# Side-chain swaps in a minibinder for WhiG

The target is the RNA polymerase sigma factor WhiG from Actinomycetota.

Target sequence: MTPPPPPPAGQRSGLVDAATELAEQWNRWNRRRASPARDHLIVHYSPLVKFVAGRVGSGLPRSVDPADLVGYGVFGLIDAIEKFDPSHGVKFETYAAPRIRGAIYDGLRELDWVPRTVRNRGRRIEEALTELERVLGRSPSEEELASHLEISIDELATWLSEVAATTVGTLDRAISMGSEPEADELDGSHAPVVAVEAEELRSIIRQVTRELPERERLVLSLYYDENLTLADIADILNVTESRVSQLHAQSVLRLRSRMRAAGHL

Starting binder: MRRLTDEEWEERFARWYEDHAEFKERIFARIDALEASGDEDDEAARAERRRILRELIEFLQRAPPAPRRRYLRDER

Predicted complex (target, then binder):
């Protein structure tokens, strides 16, 4: 994730004062959990929510109201403020962005906005990937996948475009786990087992990413590592936004297929 | 589409960031006033915090999207 940079040099005198205020609010929050300090932090970082919601919204159907994304994202920001540990040496924006994205996707899933036919098509694609990878010993091409599903290439492209929104969020959770597991997420009597499973999951994600076709790998890198929108990625790759969305969806479905085969789903 | 120079992007982002500044100053003043009252458990104080959060969400919902990094859509 690439958080917004600080404002340009011509505005730095006001920013130095704001940076001092911000550090004081973090100190008050960390030392005393003072509600006014948390409120200040929420307001200060709120533009990050708008930034993240805009990126997520660019990959969703027009029927999804962008205003709903902001509301979900603000609650993700609040959770990030309450859990952030500055001793890990990362900037708050870097820590918070994947959590804001995850909260947006969690909210979208709770609304059950995905039609049943779209959900069934996603399942059929994933099942076909699982079977074809078993039979072929490699990832199938789009032509092989379409043939297995008994649909045309154009129909497969339509299915992937429809399914794209149902696949978002899976990689965000994995990326947020890529440093250290959150203590709250390792709660319970089976903490050592959960830690081993989390490391195995991260290894599978790294392996699958390396094995993705180059365009899919590039799309994931540009989206998750460089924090570009799907529209930006489309311009870089000289393809449509719809095609980038299809590549993203296919990548996530390949990941889920490999995770299922390894016993993690 | 062509790449923005660093200066072009910085100028656009600075303007976007400043559009939030006046709103944020008003909200900060309300938070400071609430803190000065000293009664965080008061129902009126809790109601005011809920109003502040609601107003923040509504402002963000209406604000324009952040400028895209490094790219500008060409005019036709």

Nothing here is tested at the bench: every structure and every change in binding is a model's prediction.

## The binder's helices

Q: Step 1 changes tyrosine 17 to methionine in the binder's first helix, where the ring rests on WhiG's Pro7. Is predicted binding preserved?

A: Preserved and improved, so this variant becomes the current lead. Met17 finds no lasting partner, but the binder shifts and its His20 hydrogen-bonds to WhiG's Ser46 and Val43 backbone. Binder Trp9 leaves target Pro5, and binder Arg68 loses its salt bridge to target Asp232. The gain may come from the new seating.

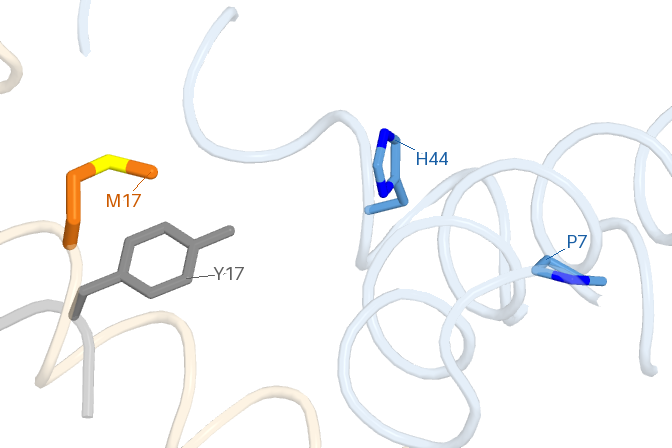
Tyrosine 17 to methionine, with the old side chain gray, the new one orange, and target residues Pro7 and His44 blue. Each close-up shows one of several predicted models, with close polar atoms joined by dashes; a bond that most other predictions lack is treated as absent in the text.

Q: Step 2 swaps aspartate 32 to threonine, arginine 49 to histidine, leucine 60 to isoleucine and arginine 69 to asparagine. Asp32 hydrogen-bonds to WhiG's His40, Arg49 pairs with its Asp39, and Arg69 grazes its Glu226 and Leu228. Leu60 lies against target Ser46, Val49 and Val70, with a backbone hydrogen bond to Lys50. What is the predicted consequence?

A: Greatly reduced binding, with no reliable placement on WhiG. Disrupted polar pairs or a poorly fitting isoleucine could be responsible.

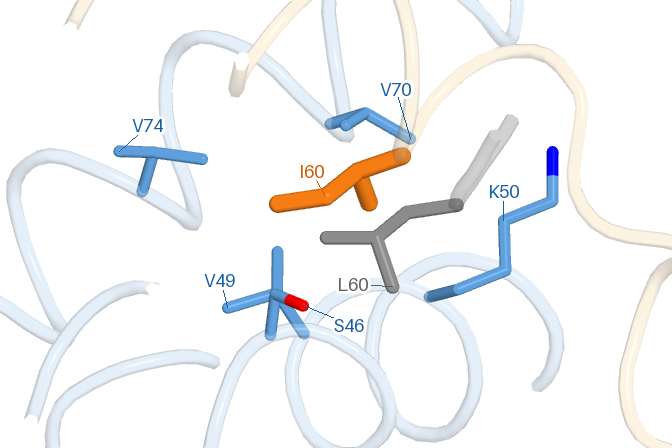
Leucine 60 to isoleucine, beside target Ser46, Val49, Lys50 and Val70.

Q: Step 3 takes isoleucine 31 to methionine and leucine 60 to alanine. Ile31 nestles against WhiG's Pro36, Asp39 and His40, and Leu60 against its Ser46, Val49 and Val70. What happens to the modelled interaction?

A: It loosens sharply, leaving the binder's position uncertain. Alanine may leave a cavity and methionine is more flexible than isoleucine, but their effects cannot be separated.

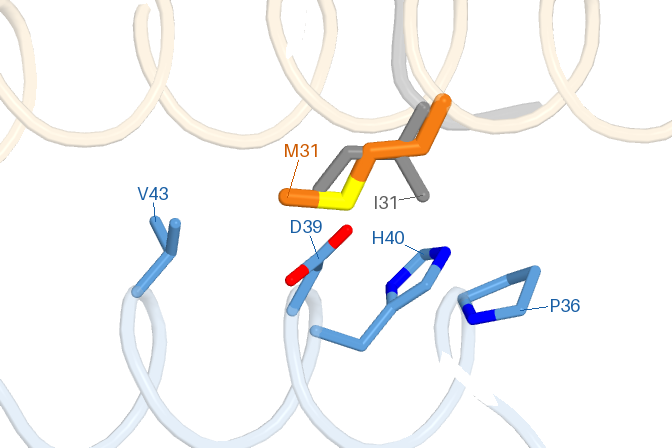
Isoleucine 31 to methionine, overlaid on the earlier pose with target Pro36, Asp39 and His40.

Q: Step 4 changes histidine 20 to glutamate and glutamine 61 to leucine. His20 hydrogen-bonds to WhiG's Ser46 and Val43 backbone and leans on its Pro47. Gln61 touches target Ala67 and Val70, hydrogen-bonding to the Ala67 backbone. Should I expect better or worse binding than the current lead?

A: Much worse is the prediction, and no dependable complex emerges. Neither replacement can normally donate a side-chain hydrogen bond to a backbone carbonyl, which may matter.

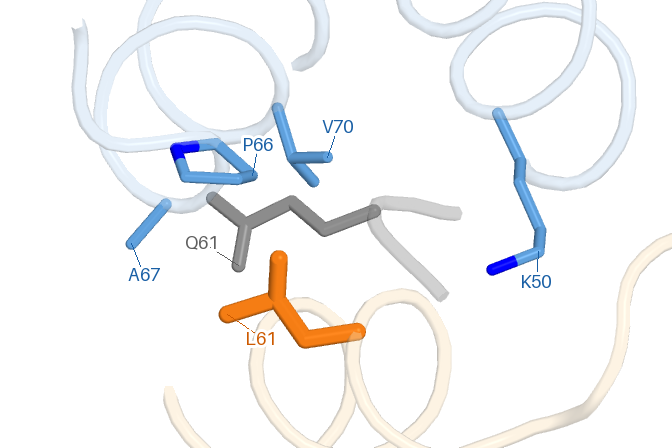
Glutamine 61 to leucine, near target Ala67 and Val70.

Q: Step 5 swaps leucine 53 to proline, leucine 56 to arginine, alanine 63 to glycine and arginine 68 to tyrosine. Leu53 meets WhiG's Phe75 and Ile78, Leu56 its Ser46, and Arg68 its Asn227. Ala63's backbone hydrogen-bonds to target Lys50. Is the predicted effect on affinity positive, negative or null?

A: Strongly negative, most likely, and the docking is unresolved. Proline could kink the second helix, while arginine puts charge on its nonpolar face.

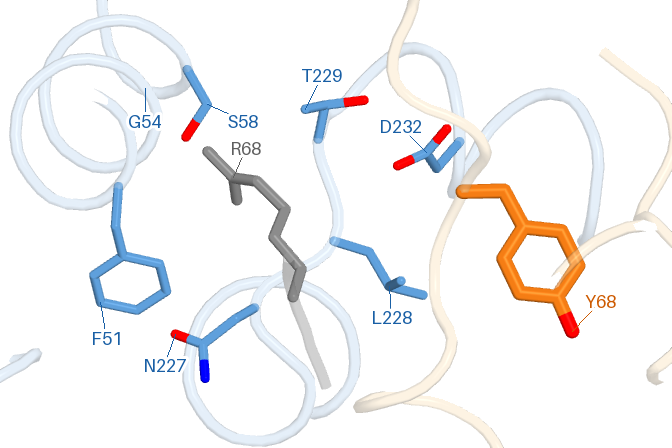
Arginine 68 to tyrosine, overlaid on the earlier pose near target Phe51, Asn227 and Asp232.

## The binder's tail and its second helix

Q: Step 6 changes only arginine 69 to asparagine, a tail residue that brushes WhiG's Glu226 and Leu228. Does predicted binding survive?

A: Yes, essentially unchanged, and the current lead stays. Asn69 touches target Leu228 and hydrogen-bonds to Asp232. Binder Arg3 pairs with target Glu226, while binder Ile57 leaves target Gly71. Step 2's loss therefore probably comes from its other swaps.

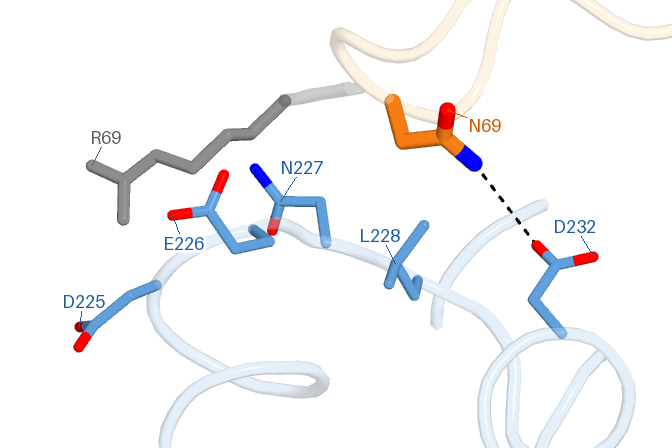
Arginine 69 to asparagine, among target Glu226, Leu228 and Asp232.

Q: Step 7 takes lysine 24 to glutamine and glutamine 61 to glutamate. Lys24 rests on WhiG's Val43, and Gln61 hydrogen-bonds to its Ala67 backbone. How would you summarise the computed effect?

A: Much reduced binding. Gln24 still touches target Val43, and Glu61 target Ala67 and Val70, but the Ala67 hydrogen bond disappears. The binder shifts, its His20 releasing WhiG's Val43 backbone and its Leu53 leaving Ile78. Replacing an amide donor with a charged acceptor at 61 is a plausible cause, though not isolated.

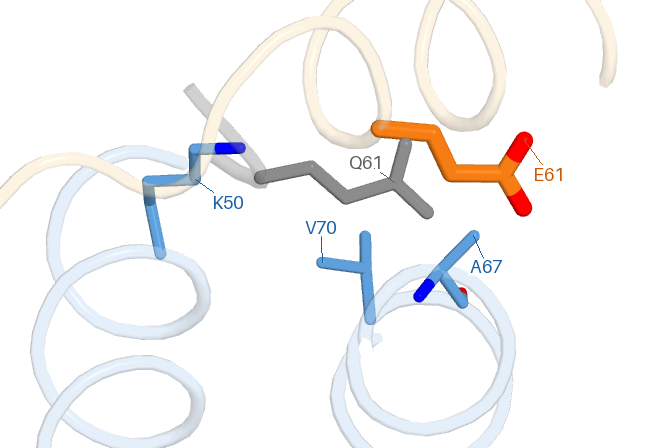
Glutamine 61 to glutamate, beside target Lys50, Ala67 and Val70.

Q: Step 8 swaps arginine 2 to methionine, aspartate 32 to glycine, leucine 60 to alanine and arginine 68 to serine. Arg2 has no regular partner. Asp32 bonds to WhiG's His40, Leu60 covers its Ser46, Val49 and Val70, and Arg68 touches its Asn227. What does this do to the predicted interaction?

A: It weakens drastically, with no trustworthy bound arrangement. Glycine can destabilise a helix and cannot reach target His40, while Ala60 again removes nonpolar bulk. Either could contribute.

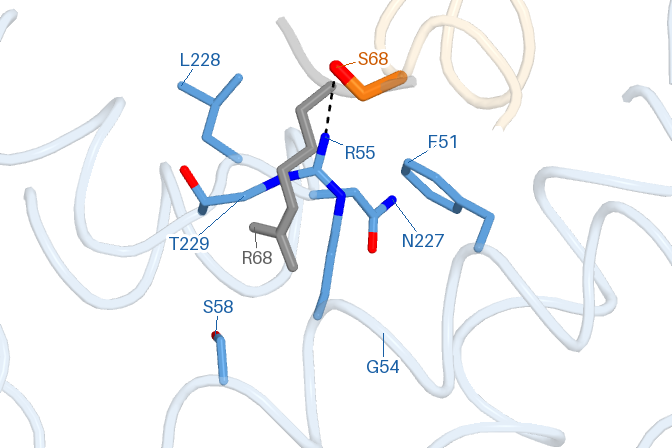
Arginine 68 to serine, near target Phe51, Arg55 and Asn227.

Q: Step 9 changes arginine 2 to methionine, lysine 24 to serine, isoleucine 57 to tryptophan and glutamine 61 to tryptophan. Arg2 is free, Lys24 touches WhiG's Val43, Ile57 its Gly71 and Val74, and Gln61 its Ala67 and Val70. Before I order it, is it expected to bind better or worse?

A: Worse; predicted binding drops. Met2 stays free and Ser24 hardly reaches target Val43. Both tryptophans lie on target Ala67 and Val70, with Trp57 taking over the Ala67 backbone hydrogen bond. The binder shifts and its Leu53 leaves target Ile78, perhaps because the rings crowd this surface.

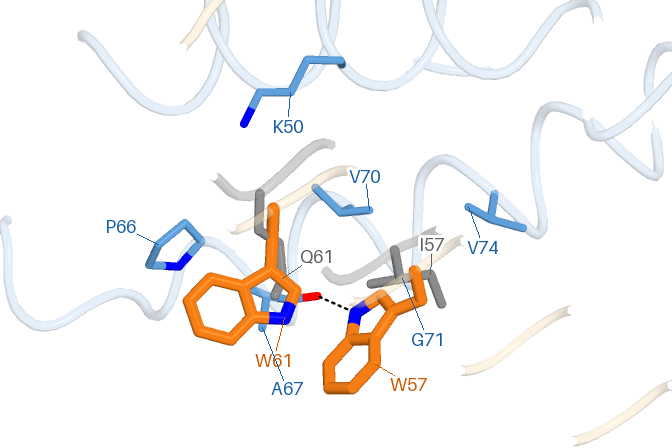
Isoleucine 57 to tryptophan and glutamine 61 to tryptophan, against target Ala67, Val70 and Val74.

## Along WhiG's helix from Pro36 to Lys50

Q: Step 10 takes phenylalanine 13 to methionine and phenylalanine 28 to asparagine. Phe13 has no settled target contact, while Phe28 lies on WhiG's His40 and Val43. How does this rate for predicted affinity?

A: Positive, most likely, and it becomes the current lead. Asn28 gives up target Val43 but keeps His40 and adds a hydrogen bond to it. Met13 grazes target Pro5, and binder Arg68 meets target Thr229. A polar partner may suit the histidine, though either swap could supply the gain.

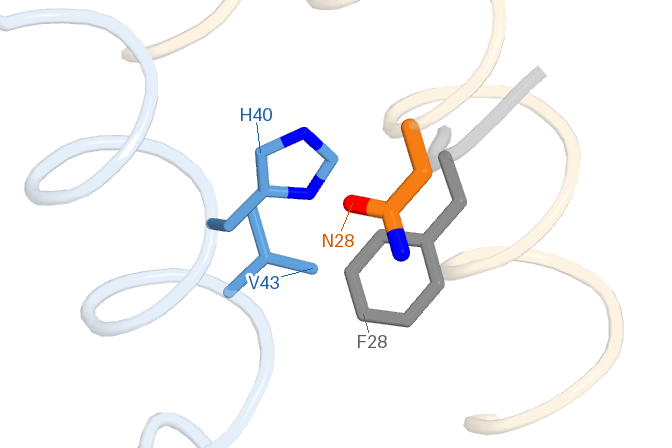
Phenylalanine 28 to asparagine, beside target His40 and Val43.

Q: Step 11 changes leucine 56 to serine, where the leucine sits against WhiG's Ser46. Is modelled binding preserved?

A: No, it is reduced. Ser56 only skims target Val43, and the binder shifts, bringing its Ile27 onto that valine. A small polar group probably cannot fill the space that leucine occupies.

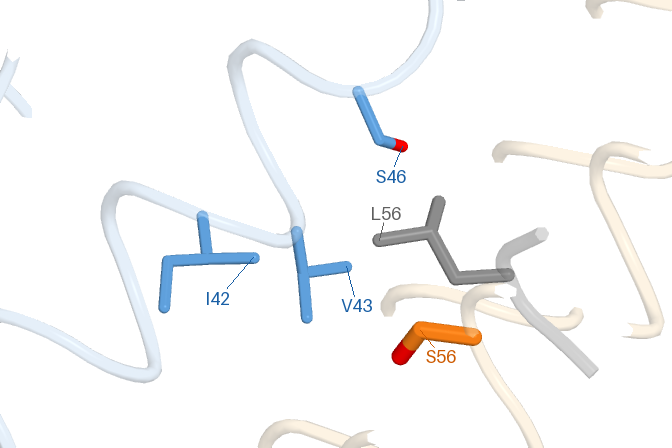
Leucine 56 to serine, near target Ile42, Val43 and Ser46.

Q: Step 12 swaps isoleucine 31 to tyrosine, leucine 53 to tyrosine, leucine 60 to aspartate and proline 64 to aspartate. Ile31 contacts WhiG's Pro36, Asp39 and His40, Leu53 its Ile78, and Leu60 its Ser46, Lys50 and Val70. Pro64 brushes target Lys50. What is the predicted consequence?

A: Severely reduced binding, without a credible pose. Burying aspartate near target Val70 would be costly, and the tyrosines may be too bulky.

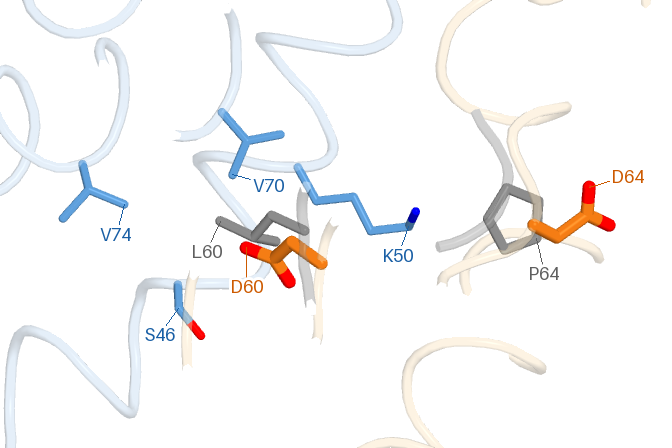
Leucine 60 to aspartate and proline 64 to aspartate, around target Ser46, Lys50 and Val70.

Q: Step 13 changes leucine 56 to glutamate and arginine 70 to tyrosine. Leu56 rests on WhiG's Ser46, and Arg70 lightly touches its Leu228. What becomes of the computed interaction?

A: It loosens greatly, and the binder cannot be placed with any certainty. Glu56 is the likelier cause, since serine and arginine there also accompany losses.

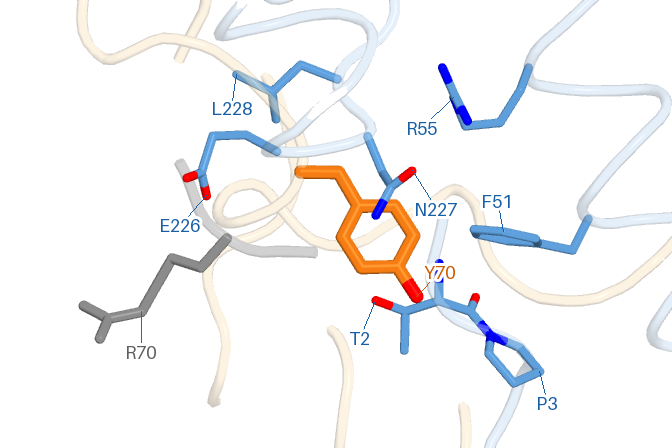
Arginine 70 to tyrosine, overlaid on the earlier pose near target Phe51, Glu226 and Leu228.

Q: Step 14 takes histidine 20 to leucine and asparagine 28 to tyrosine. His20 hydrogen-bonds to WhiG's Ser46 and touches its Pro47, while Asn28 hydrogen-bonds to its His40. Is predicted binding better or worse than the current lead's?

A: Neither, it is about the same, so the lead stays. Leu20 keeps target Pro47 but loses the hydrogen bond. Tyr28 covers target His40 and Val43 and hydrogen-bonds to the His44 backbone, and binder Ile27 gains Val43. Gains may offset losses, so these particular polar contacts look replaceable.

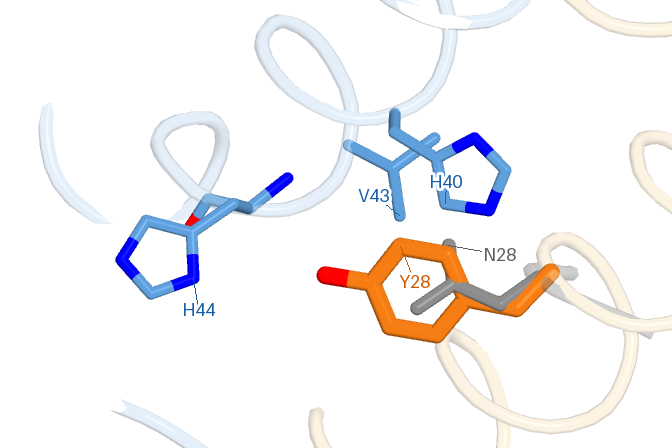
Asparagine 28 to tyrosine, with target His40, Val43 and His44.

## The binder's first helix and loops

Q: Step 15 swaps lysine 24 to glutamate, isoleucine 27 to leucine, glutamate 40 to proline and arginine 68 to proline. Lys24 touches WhiG's Val43 and hydrogen-bonds to its His44. Ile27 grazes target Val43, Glu40 grazes target Pro36, and Arg68 meets target Thr229. Is the expected effect on affinity positive, negative or null?

A: Positive, most likely, and all the swaps pass into the current lead. Glu24 keeps target Val43 but loses the His44 bond, and Pro68 has no lasting partner. Leu27 settles on target Val43 and Pro40 on target Pro36. Binder Asp41 hydrogen-bonds to WhiG's Ser35, which binder Arg49 also touches, despite nearing the like-charged target Arg38. Closer packing and a stiffer loop may help, but no single swap can be credited.

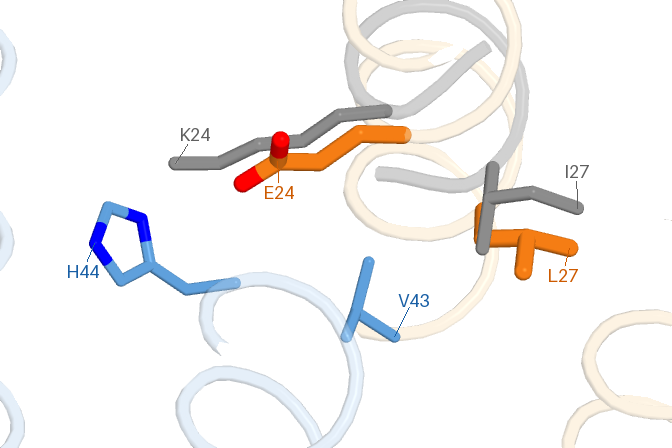
Lysine 24 to glutamate and isoleucine 27 to leucine, beside target Val43 and His44.

Q: Step 16 changes isoleucine 31 to phenylalanine, at the spot bordered by WhiG's Pro36, Asp39 and His40. Does predicted binding hold?

A: No, it falls steeply. Phe31 keeps target Asp39 but trades Pro36 and His40 for Val43. Binder Pro40, Asp41 and Arg49 lose their hold on WhiG's Pro36 and Ser35, and new contacts around its Val43, His44 and Pro47 do not compensate. The ring probably fits poorly and pries the loop away.

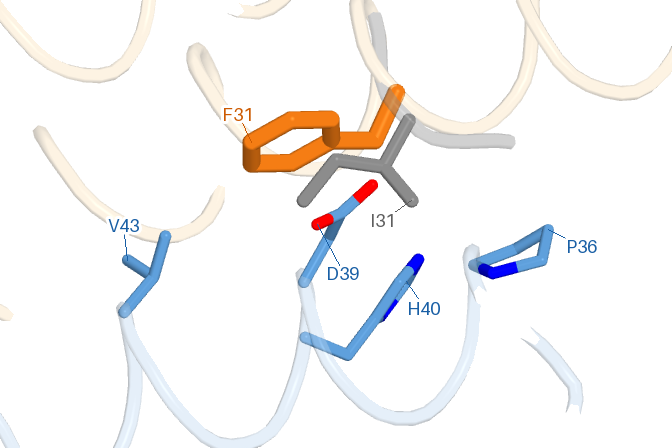
Isoleucine 31 to phenylalanine, among target Pro36, Asp39, His40 and Val43.

Q: Step 17 takes arginine 12 to tryptophan and tyrosine 71 to leucine. Arg12 has no stable target partner, and Tyr71 rests on WhiG's Leu228. What is the modelled consequence?

A: Essentially unaltered binding, so the current lead stays. Trp12 reaches target Lys50, while Leu71 loses contact. The binder shifts, and its Met17, His20 and Glu24 gain target Pro47, Val43 and His44 respectively. The contacts do not explain why this brings no gain.

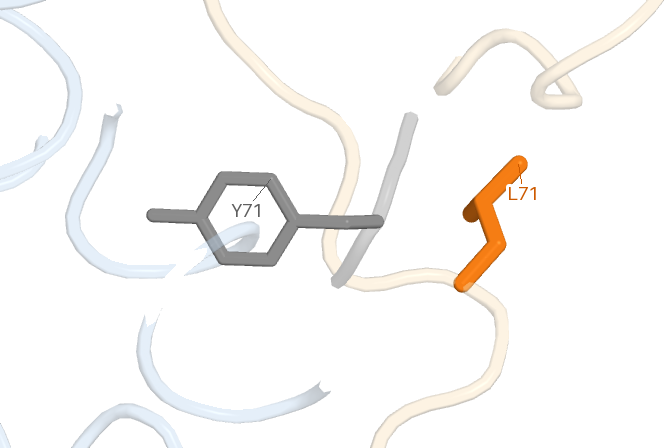
Tyrosine 71 to leucine, with the old binder overlaid on the new pose and no target residue close enough to draw.

## What WhiG wants from a binder

The best design comes from step 15 and carries Met13, Met17, Glu24, Leu27, Asn28, Pro40 and Pro68. It is predicted to bind far better than the start, with a confidently modelled interface.

Final binder: MRRLTDEEWEERMARWMEDHAEFEERLNARIDALEASGDPDDEAARAERRRILRELIEFLQRAPPAPPRRYLRDER

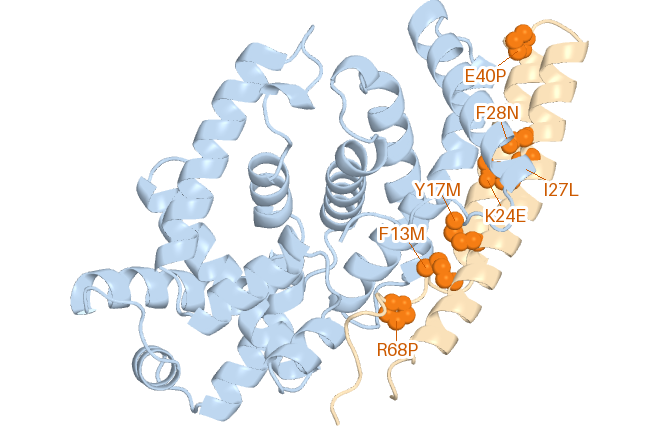
The whole final complex, with WhiG pale blue, the binder pale orange and side chains that differ from the start as orange spheres.

The predictions favor moderately sized aliphatic side chains at the heart of the interface. Single swaps support binder Ile31 against WhiG's Pro36, Asp39 and His40, and binder Leu56 against its Ile42, Val43 and Ser46. Grouped swaps suggest keeping binder Leu53 on target Ile78, Ile57 on target Val74, and Leu60 on target Ser46 and Val70.

Around that core, they favor neutral Gln61 for hydrogen bonding to WhiG's Ala67 backbone, Asn28 and Asp32 facing its His40, and Leu27 and Pro40 covering its Val43 and Pro36, though none is tested alone. Binder positions 20 and 28 tolerate leucine and tyrosine together, and tail positions 68, 69 and 71 appear forgiving.

The predictions argue against aromatic rings at binder position 31, small polar or charged groups at 56 and, less certainly, any replacement tried at 53, 57, 60 or 61. Above all, they favor a snug nonpolar fit over added bulk or buried charge.